The target was the bacterial large ribosomal subunit protein bL21: MYAIIETGGKQYKVSQGDVIEVELIEAKRHVTFDKVLLISEDGKPEIGTPYVKGAKVSAKVLDTGKDVKVTTFKFKHKTNYHRTIGHRQPFTRVEIEEVKHGA

The starting antibody Fv, numbered sequentially along each chain, was: VH: QVQLVQSGAEVKKPGASVKVSCKAFGYTFTDYIIHWVRQAPGQGLEWVGWILTDVDYANYAQKFQGRVTMTRDTSISTAYMELSRLRSDDTAVYYCARGLNPIMLSTGLDYWGQGTMVTVSS VL: DIQMTQSPSSVSASVGDRVTIACRASQSINNYLNWYQQRPGKAPQLLIYAASTLQSGVPSRFSGSGSGTDFTLTINSLQPEDFATYYCQQYYGTESTFGGGTKLEIK

Structure prediction before any mutation:
């Protein structure tokens, strides 16, 4: 199961356990992303118009910084892709805790 | 080896539609998104949009909204772009390209198809 | 929309020269900038993403720098295969845009 979230003008494909860097957020421990464009489970999408009503993605804040290397730990892919998504600007690094369906 | 192979050149009359195909090789098609970029003769690159490959969900540049449809067939690892109500200024090479990163949708485009020339003339 | 302005539009240089190409965004795009090389008659190829990260397989004579609105691609010690057109691309917004290109010609 994954969701497409929109935050800071960017769109991210996220699943539970993903670590991503987003535009700086005024949150200390936890953040909830409520701009959810799509949720897909077993190839069956719930598509927003533009957002999936009631859907949420919760995440915990890991840290904030500039140009900090972030390693993404995934089991979805057996590629040589070990590159992190990094920013030269202030950012918030989060770990995705849960993808909640809408109503 | 990652490769994107596109359908052959097309000549169309104004008002027609064209559908360009992009077949993926050497990777798991549904793990990455496909972007479409065009280039008019002697001109620069213009982003058309992207499509998710595991579900029918796309994001189009506003300029093409209402005229472009992006689809895919996962059984043959193929993405499609259809452009309708063609006019002479749609004459361009149309490229498909793979997004670098399966996590962030708008990223660098690491592998490109060879391009498909679409000529719109009366 | 975020406009990308490249300069110069063309440059003539010799093998062994150092060339710098500029790209300017109409608003801050953080480091969400890619550089591409396009040889005549070929598809573009990714050189650099995230403003400064070299794509795998790209020679170390290519480098990118900048953040915010002002970005630079530098090619040290030009080689014959480097004569091409170069494009920047922002991917900060929901719609991506390319610069107008810089054609690098052999002198």
């Amino acid at each position: 199961m994954y969701a497409i979230i929109e935050t800071g003008g960017k769109q991210y494909k996220v699943s539970q356990g993903d670590v991503i860097e987003v535009e700086l957020i005024e949150a200390k421990r936890h953040v909830t992303f409520d701009k959810v464009l799509l949720i897909s489970e077993d190839g069956k999408p719930e598509i927003g118009t533009p957002y999936v009503k009631g859907a949420k993605v919760s995440a915990k804040v890991l840290d904030t910084g500039k140009d900090v290397k972030v390693t993404t730990f995934k089991f979805k892919h057996k590629t040589n892709y070990h590159r992190t998504i990094g920013h030269r600007q202030p950012f918030t690094r989060v770990e995705i805790e849960e993808v909640k369906h809408g109503a | 080896q990652v490769q994107l192979v596109q359908s052959g050149a097309e000549v169309k009359k104004p008002g027609a539609s064209v559908k360009v195909s992009c077949k993926a090789f050497g990777y798991t098609f549904t793990d990455y998104i496909i972007h479409w970029v065009r280039q008019a003769p002697g001109q620069g690159l213009e982003w058309v949009g992207w499509i998710l490959t595991d579900v029918d969900y796309a994001n189009y540049a506003q300029k093409f909204q209402g005229r472009v449809t992006m689809t895919r067939d996962t059984s043959i690892s193929t993405a499609y772009m259809e452009l309708s109500r063609l006019r002479s200024d749609d004459t361009a090479v149309y490229y498909c390209a793979r997004g670098l990163n399966p996590i962030m949708l708008s990223t660098g485009l690491d592998y490109w198809g060879q391009g498909t020339m679409v000529t719109v003339s009366s | 929309d975020i406009q990308m302005t490249q300069s110069p539009s063309s440059v003539s240089a010799s093998v062994g020269d150092r060339v710098t190409i500029a790209c300017r965004a109409s608003q801050s795009i953080n480091n969400y900038l890619n550089w591409y090389q396009q040889r005549p008659g070929k598809a573009p190829q990714l050189l650099i993403y995230a403003a400064s990260t070299l794509q795998s397989g790209v020679p170390s004579r290519f480098s990118g720098s900048g953040s915010g609105t002002d970005f630079t691609l530098t090619i040290n010690s030009l080689q014959p295969e480097d004569f091409a057109t170069y494009y920047c691309q922002q991917y900060y917004g929901t719609e991506s845009t390319f610069g107008g290109g810089t054609k690098l010609e052999i002198k």

Every structure and binding change described here was predicted by computation, and none was confirmed by measurement.

## Trial 1: Heavy D31S and N59D

I'd call heavy D31S with N59D a predicted loser for binding the target. The pair removed a negative charge from CDR-H1 and added one to CDR-H2. Neither the starting design nor this variant could be placed reliably on the target, so no contacts explained the decline.

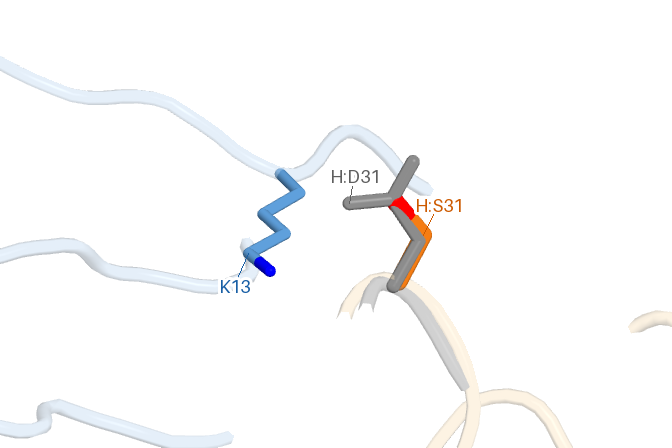
Heavy D31S near target Lys13, with the old binder laid onto the new pose, the old side chain in gray, the new one in orange and the target in blue. These views use one predicted model apiece and draw its polar contacts as dashes; only those that persist from model to model count as bonds in the text.

## Trial 2: Heavy L52H and Y57M

Heavy L52H with Y57M was detrimental to predicted binding. In CDR-H2, a leucine became a more polar histidine and an aromatic ring became a flexible chain. The binding pose remained uncertain, and the starting design stayed the running best.

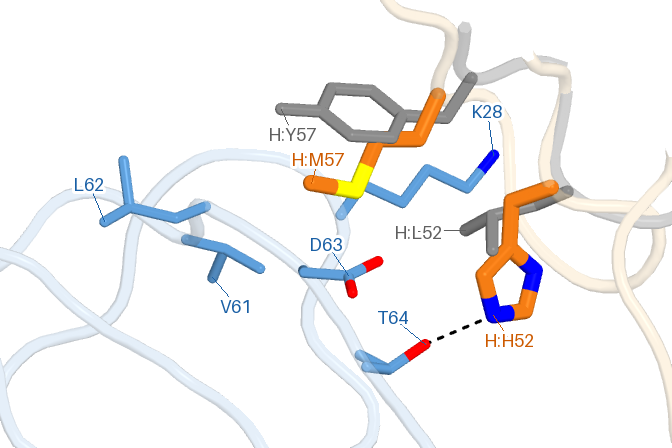
Heavy Y57M and L52H near target Lys28 and Val61 through Thr64, with the old binder laid onto the new pose.

## Trial 3: Heavy D54T, light G93S

The calculations indicated that heavy D54T with light G93S disfavored complex formation. CDR-H2 gave up an acid and CDR-L3 a flexible glycine, but without a dependable pose, neither change could be tied to the result.

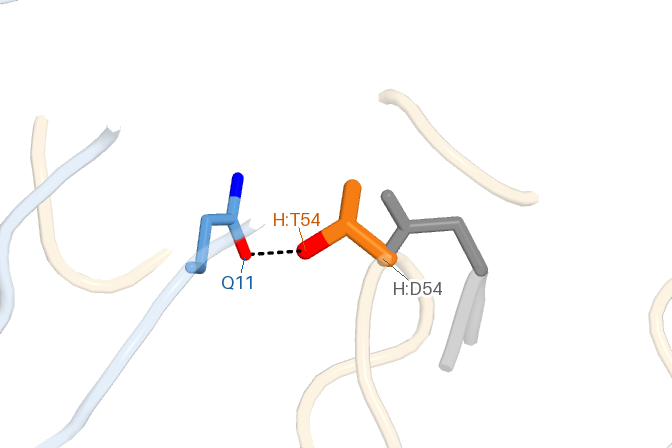
Heavy D54T near target Gln11, with the old binder laid onto the new pose.

## Trial 4: Light N30K, Y91F and Y92D

Light N30K, Y91F and Y92D together lost to the running best in predicted binding. They added a positive charge to CDR-L1, stripped the hydroxyl from one CDR-L3 tyrosine and replaced its neighbor with an acid. Again, no trustworthy interface emerged to interpret.

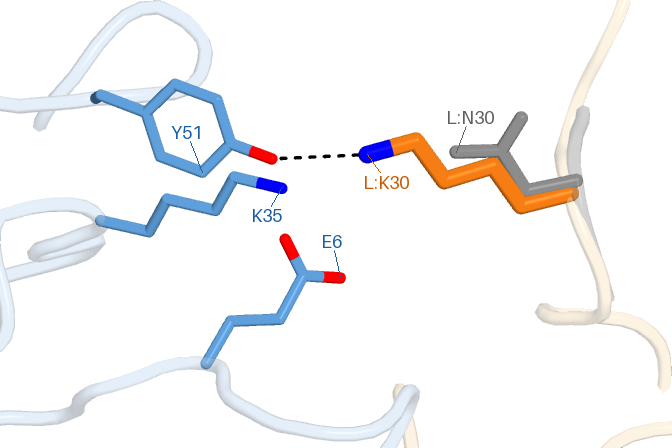
Light N30K near target Glu6, Lys35 and Tyr51, with the old binder laid onto the new pose.

## Trial 5: Heavy Y32D and D54R

For modelled binding, heavy Y32D with D54R was detrimental. One edit traded a CDR-H1 ring for an acid, and the other reversed a charge in CDR-H2. The antibody's placement was still unresolved, leaving the cause unclear and the starting design in place.

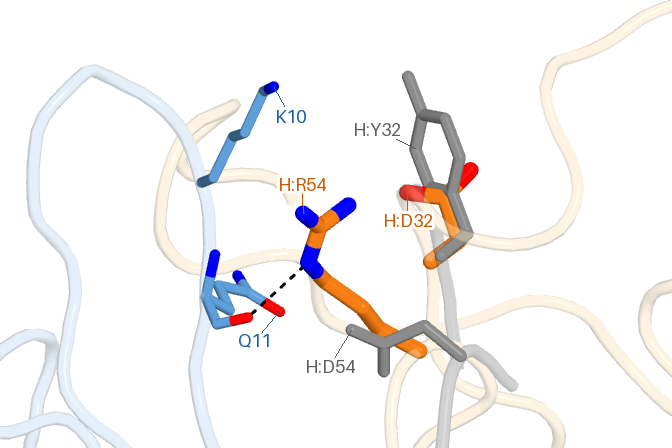
Heavy D54R and Y32D near target Lys10 and Gln11, with the old binder laid onto the new pose.

## Trial 6: Heavy N101D and M104L, light T94R

Heavy N101D and M104L with light T94R strongly favored complex formation in the calculations, and all three were carried into the new running best.

The antibody now had a well-defined pose. In CDR-H3, heavy Leu104 packed against target Lys10 and Tyr12. Leucine is less flexible than methionine and may have suited the surface formed by a lysine's hydrocarbon stem and a tyrosine ring. Light Arg94 only grazed target Gly9 and Gln11, and heavy Asp101 made no lasting target contact. Leucine offered the most visible explanation, but the edits came together, so none could take sole credit.

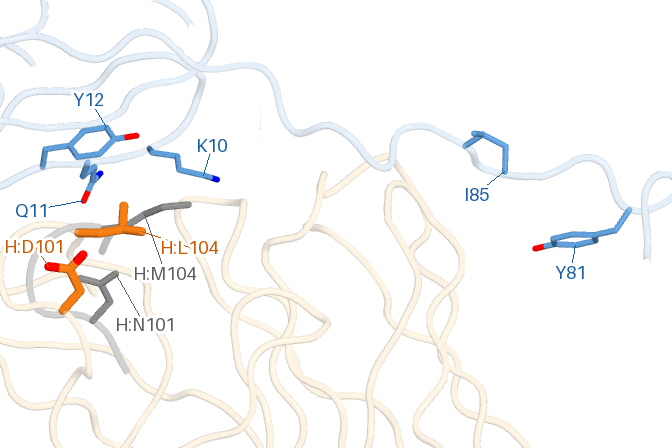
Heavy M104L and N101D with target Lys10, Gln11, Tyr12, Tyr81 and Ile85.

## Trial 7: Heavy D54Y and V55I, light N30R

I'd call heavy D54Y and V55I with light N30R a big loser for predicted binding. In the running best, heavy Asp54 hydrogen-bonded to target Tyr2 and rested against it, while heavy Val55 sat on target Gly43 and Pro45. Light Asn30 hydrogen-bonded to target Glu23 and leaned on target Gln89.

The variant no longer had a reliable pose. All three replacements were larger, so crowding and lost hydrogen bonds were both plausible causes.

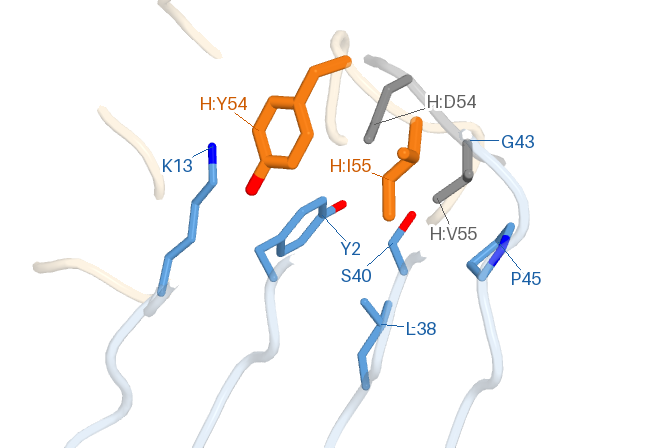
Heavy V55I and D54Y with target Tyr2, Lys13, Leu38, Ser40, Gly43 and Pro45.

## Trial 8: Heavy I103V

Heavy I103V was detrimental to computed binding. Heavy Ile103 had packed against target Tyr12 and shared a backbone-to-backbone hydrogen bond with target Lys13, on one of the target's strands. Valine kept both and also touched target Ile20, so no lost contact explained the drop. With one carbon fewer, it may have filled this hydrophobic spot less completely.

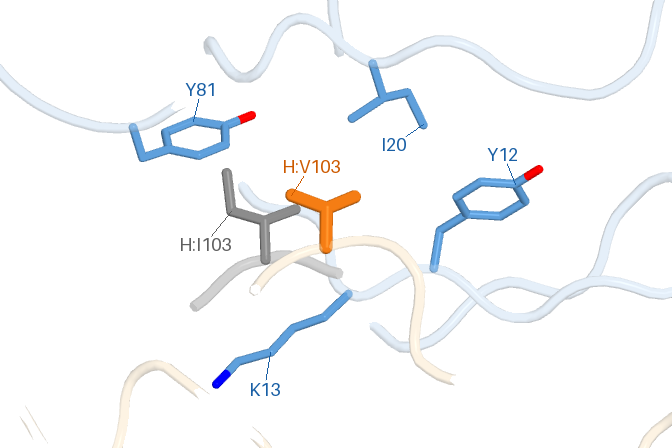
Heavy I103V with target Tyr12, Lys13, Ile20 and Tyr81.

## Trial 9: Heavy I33N and G108A

The calculations indicated that heavy I33N with G108A favored complex formation, and both edits joined the running best. Neither position held a steady contact with the target before or after, but heavy Ile103 gained packing against target Ile20.

That suggested an indirect effect. Alanine allows fewer backbone shapes than glycine and might have steadied CDR-H3, or the asparagine in CDR-H1 might have changed how the loops sat together. The trial did not separate the two.

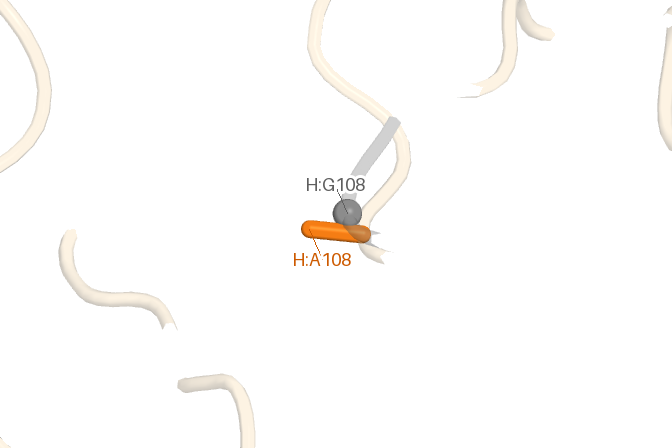
Heavy G108A, with no target residue close enough to be drawn.

## Trial 10: Heavy I103D

I'd call heavy I103D a predicted loser by a wide margin. Aspartate preserved the backbone hydrogen bond with target Lys13 but gave up isoleucine's packing against target Tyr12 and Ile20. It lay against target Lys74 instead and formed a salt bridge with it, and heavy Asp101 gained a bridge to the same lysine.

The new charge pairs apparently could not repay the lost hydrophobic packing. Together with the valine result, this suggested that the position needed enough nonpolar bulk.

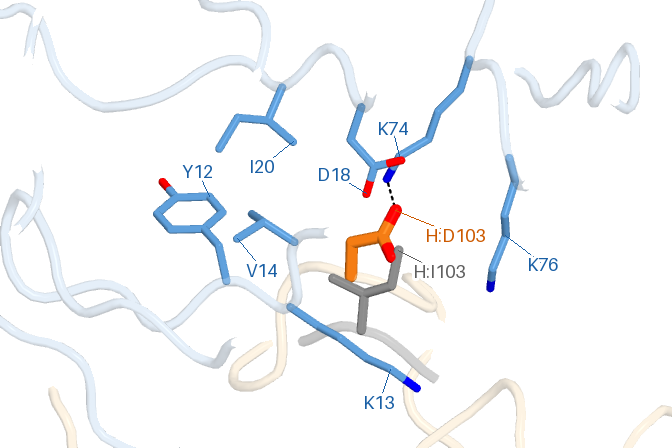
Heavy I103D with target residues including Tyr12, Lys13, Ile20 and Lys74.

## Trial 11: Light Y92N

For predicted binding, light Y92N was roughly neutral, and it was not kept. Light Tyr92 had made a backbone hydrogen bond to target Lys10, and asparagine also hydrogen-bonded to that lysine. Elsewhere, light Tyr91 lost its backbone bond to target Lys10, while heavy Leu105 picked up contact with target Lys13. These changes may have balanced out, and the ring at light position 92 seemed dispensable here.

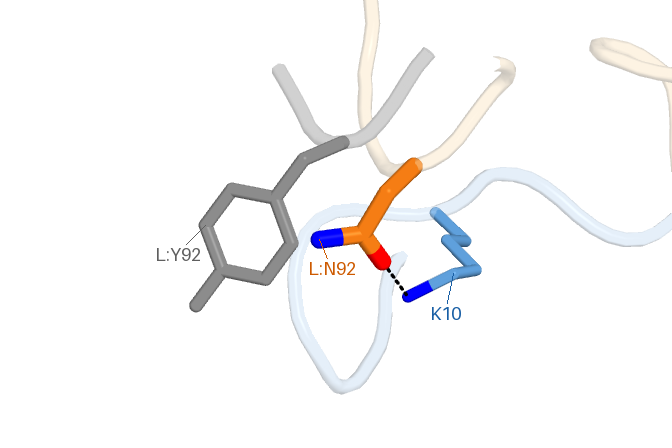
Light Y92N beside target Lys10.

## Trial 12: Heavy D54M, light N31L

Heavy D54M with light N31L strongly disfavored complex formation in the calculations. Heavy Asp54 had offered a hydrogen bond to target Tyr2 and a salt bridge to target Lys13, while light Asn31 had hydrogen-bonded to target Gln89.

Methionine retained the packing against target Tyr2, as leucine did against target Gln89, but those polar interactions vanished. Touching these polar partners was probably not enough, though either edit could have caused most of the damage.

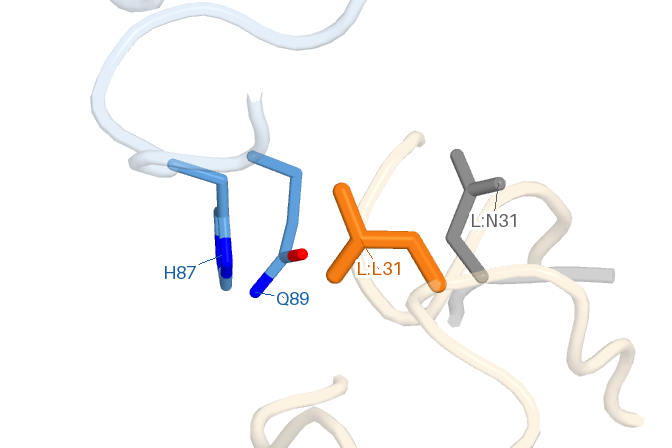
Light N31L with target His87 and Gln89.

## Trial 13: Heavy Y57I and L105S, light Y92Q

I'd call heavy Y57I and L105S with light Y92Q a major loser for modelled binding. Heavy Tyr57 had covered a hydrophobic patch of target Ile4, Leu38 and Ile47. Heavy Leu105 had nestled against target Ile4 and Gln11, pairing its backbone with the latter's, and light Tyr92 had held its backbone bond to target Lys10.

The variant could not be placed with confidence. Since light position 92 had tolerated asparagine, I suspected the two heavy edits, which both shrank side chains around target Ile4. That remained an inference.

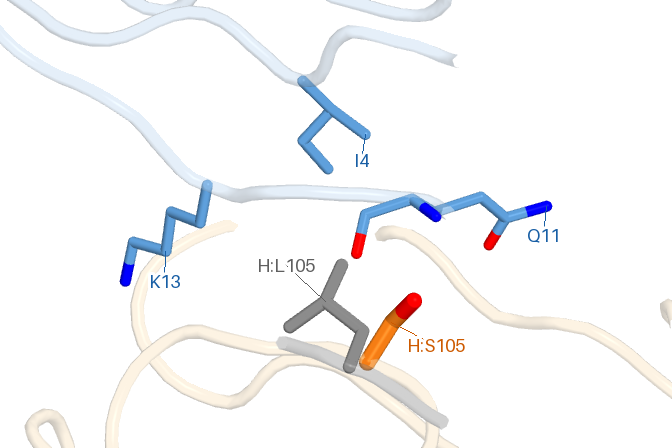
Heavy L105S with target Ile4, Gln11 and Lys13, with the variant laid onto the earlier design's pose.

## Trial 14: Heavy D56P, light G93S

Heavy D56P with light G93S was about neutral for predicted binding, leaving the running best unchanged. Heavy Asp56 had only brushed target Ile47, and proline brushed target Pro45 as well. Light position 93 just reached target Lys10 as either glycine or serine.

Such marginal contacts may explain the tolerance. Hydrogen bonds from light Asn30 to target Glu23 and from light Tyr91 to target Lys10 also disappeared, with no evident net cost.

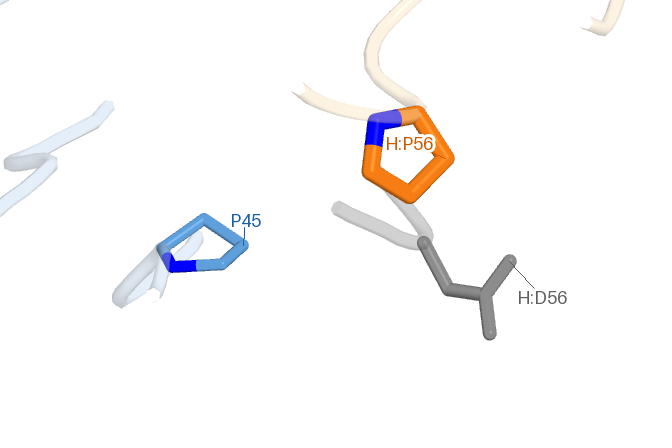
Heavy D56P beside target Pro45.

## Trial 15: Heavy Y57M

The calculations indicated that heavy Y57M, this time alone, disfavored complex formation. Tyrosine had spanned target Ile4, Leu38 and Ile47. Methionine held on to target Leu38 and reached Leu37, but let go of both isoleucines. Hydrophobic character alone seemed insufficient: a broad, flat ring probably covered this patch better than a narrow, flexible chain.

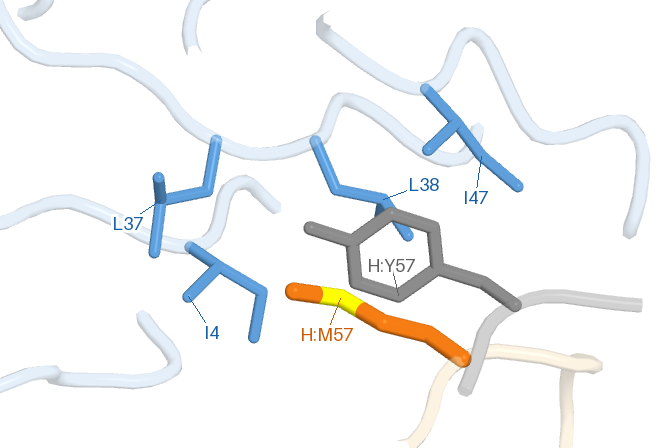
Heavy Y57M with target Ile4, Leu37, Leu38 and Ile47.

## Trial 16: Heavy S106N

I'd call heavy S106N a predicted winner for binding, and it entered the running best. Neither serine nor asparagine contacted the target consistently, and light Tyr91 lost its backbone bond to target Lys10, so the contacts did not explain the gain. Asparagine may have helped shape CDR-H3 next to the target-facing heavy residues 103 to 105.

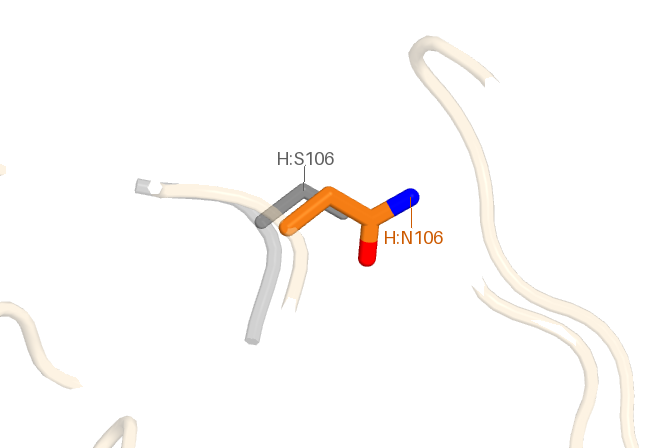
Heavy S106N, with no target residue near enough to be drawn.

## Trial 17: Heavy Y57H, light Y32L

Heavy Y57H with light Y32L was severely detrimental to predicted binding. The smaller, more polar histidine kept target Leu38 but lost Ile4 and Ile47. Light Leu32 still rested against target Lys10, as tyrosine had, but lacked its hydrogen bond to target Glu23.

The pose also shifted, and light Tyr92 lost its backbone bond to target Lys10. Losing the isoleucines echoed heavy Y57M, although the cost could not be divided between the two edits.

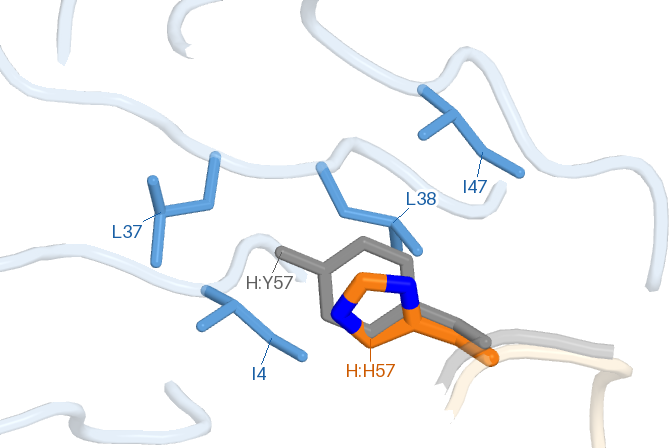
Heavy Y57H with target Ile4, Leu37, Leu38 and Ile47.

## The design and its interface

The overall best came from trial 16 and was predicted to bind far better than the start, with a confidently modelled interface. It carried heavy I33N, N101D, M104L, S106N and G108A, plus light T94R.

Its sequence was: VH: QVQLVQSGAEVKKPGASVKVSCKAFGYTFTDYNIHWVRQAPGQGLEWVGWILTDVDYANYAQKFQGRVTMTRDTSISTAYMELSRLRSDDTAVYYCARGLDPILLNTALDYWGQGTMVTVSS VL: DIQMTQSPSSVSASVGDRVTIACRASQSINNYLNWYQQRPGKAPQLLIYAASTLQSGVPSRFSGSGSGTDFTLTINSLQPEDFATYYCQQYYGRESTFGGGTKLEIK

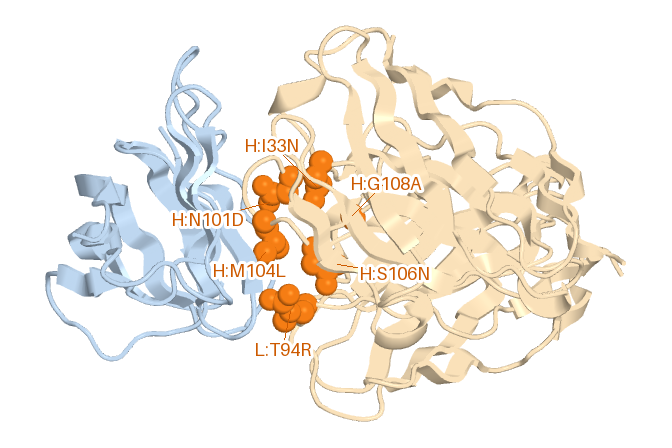
The whole final complex, with the target in pale blue, the binder in pale orange and side chains that differ from the start as orange spheres.

The predictions favored a hydrophobic stretch of CDR-H3 lying along the target strand from Lys10 to Lys13. Heavy Ile103 and Leu105 paired with that strand's backbone, with the isoleucine covering target Tyr12 and Ile20 and the leucine meeting target Ile4, Gln11 and Lys13. Between them, heavy Leu104 rested on target Lys10 and Tyr12. In CDR-H2, the preference was for a large aromatic at heavy position 57 over target Ile4, Leu38 and Ile47, accompanied by heavy Leu52 on target Ile4 and heavy Val55 on target Pro45.

Around that core, the predictions favored polar partners, though the evidence came from combined edits. Heavy Asp54 hydrogen-bonded to target Tyr2, light Asn30 and Tyr32 did so to target Glu23, and light Arg94 ended up in a salt bridge with target Glu6. Light Tyr32 and Tyr92 lay against target Lys10, while light Asn30, Asn31 and framework Ser67 met target Gln89.

The models argued against shrinking or charging heavy Ile103, replacing heavy Tyr57, and trading the surrounding hydrogen-bonding residues for greasy or bulkier ones. They tolerated some change at heavy position 56 and light positions 92 and 93. They also favored edits with no steady target contact, heavy I33N with G108A and heavy S106N, perhaps because these helped hold the binding loops in shape.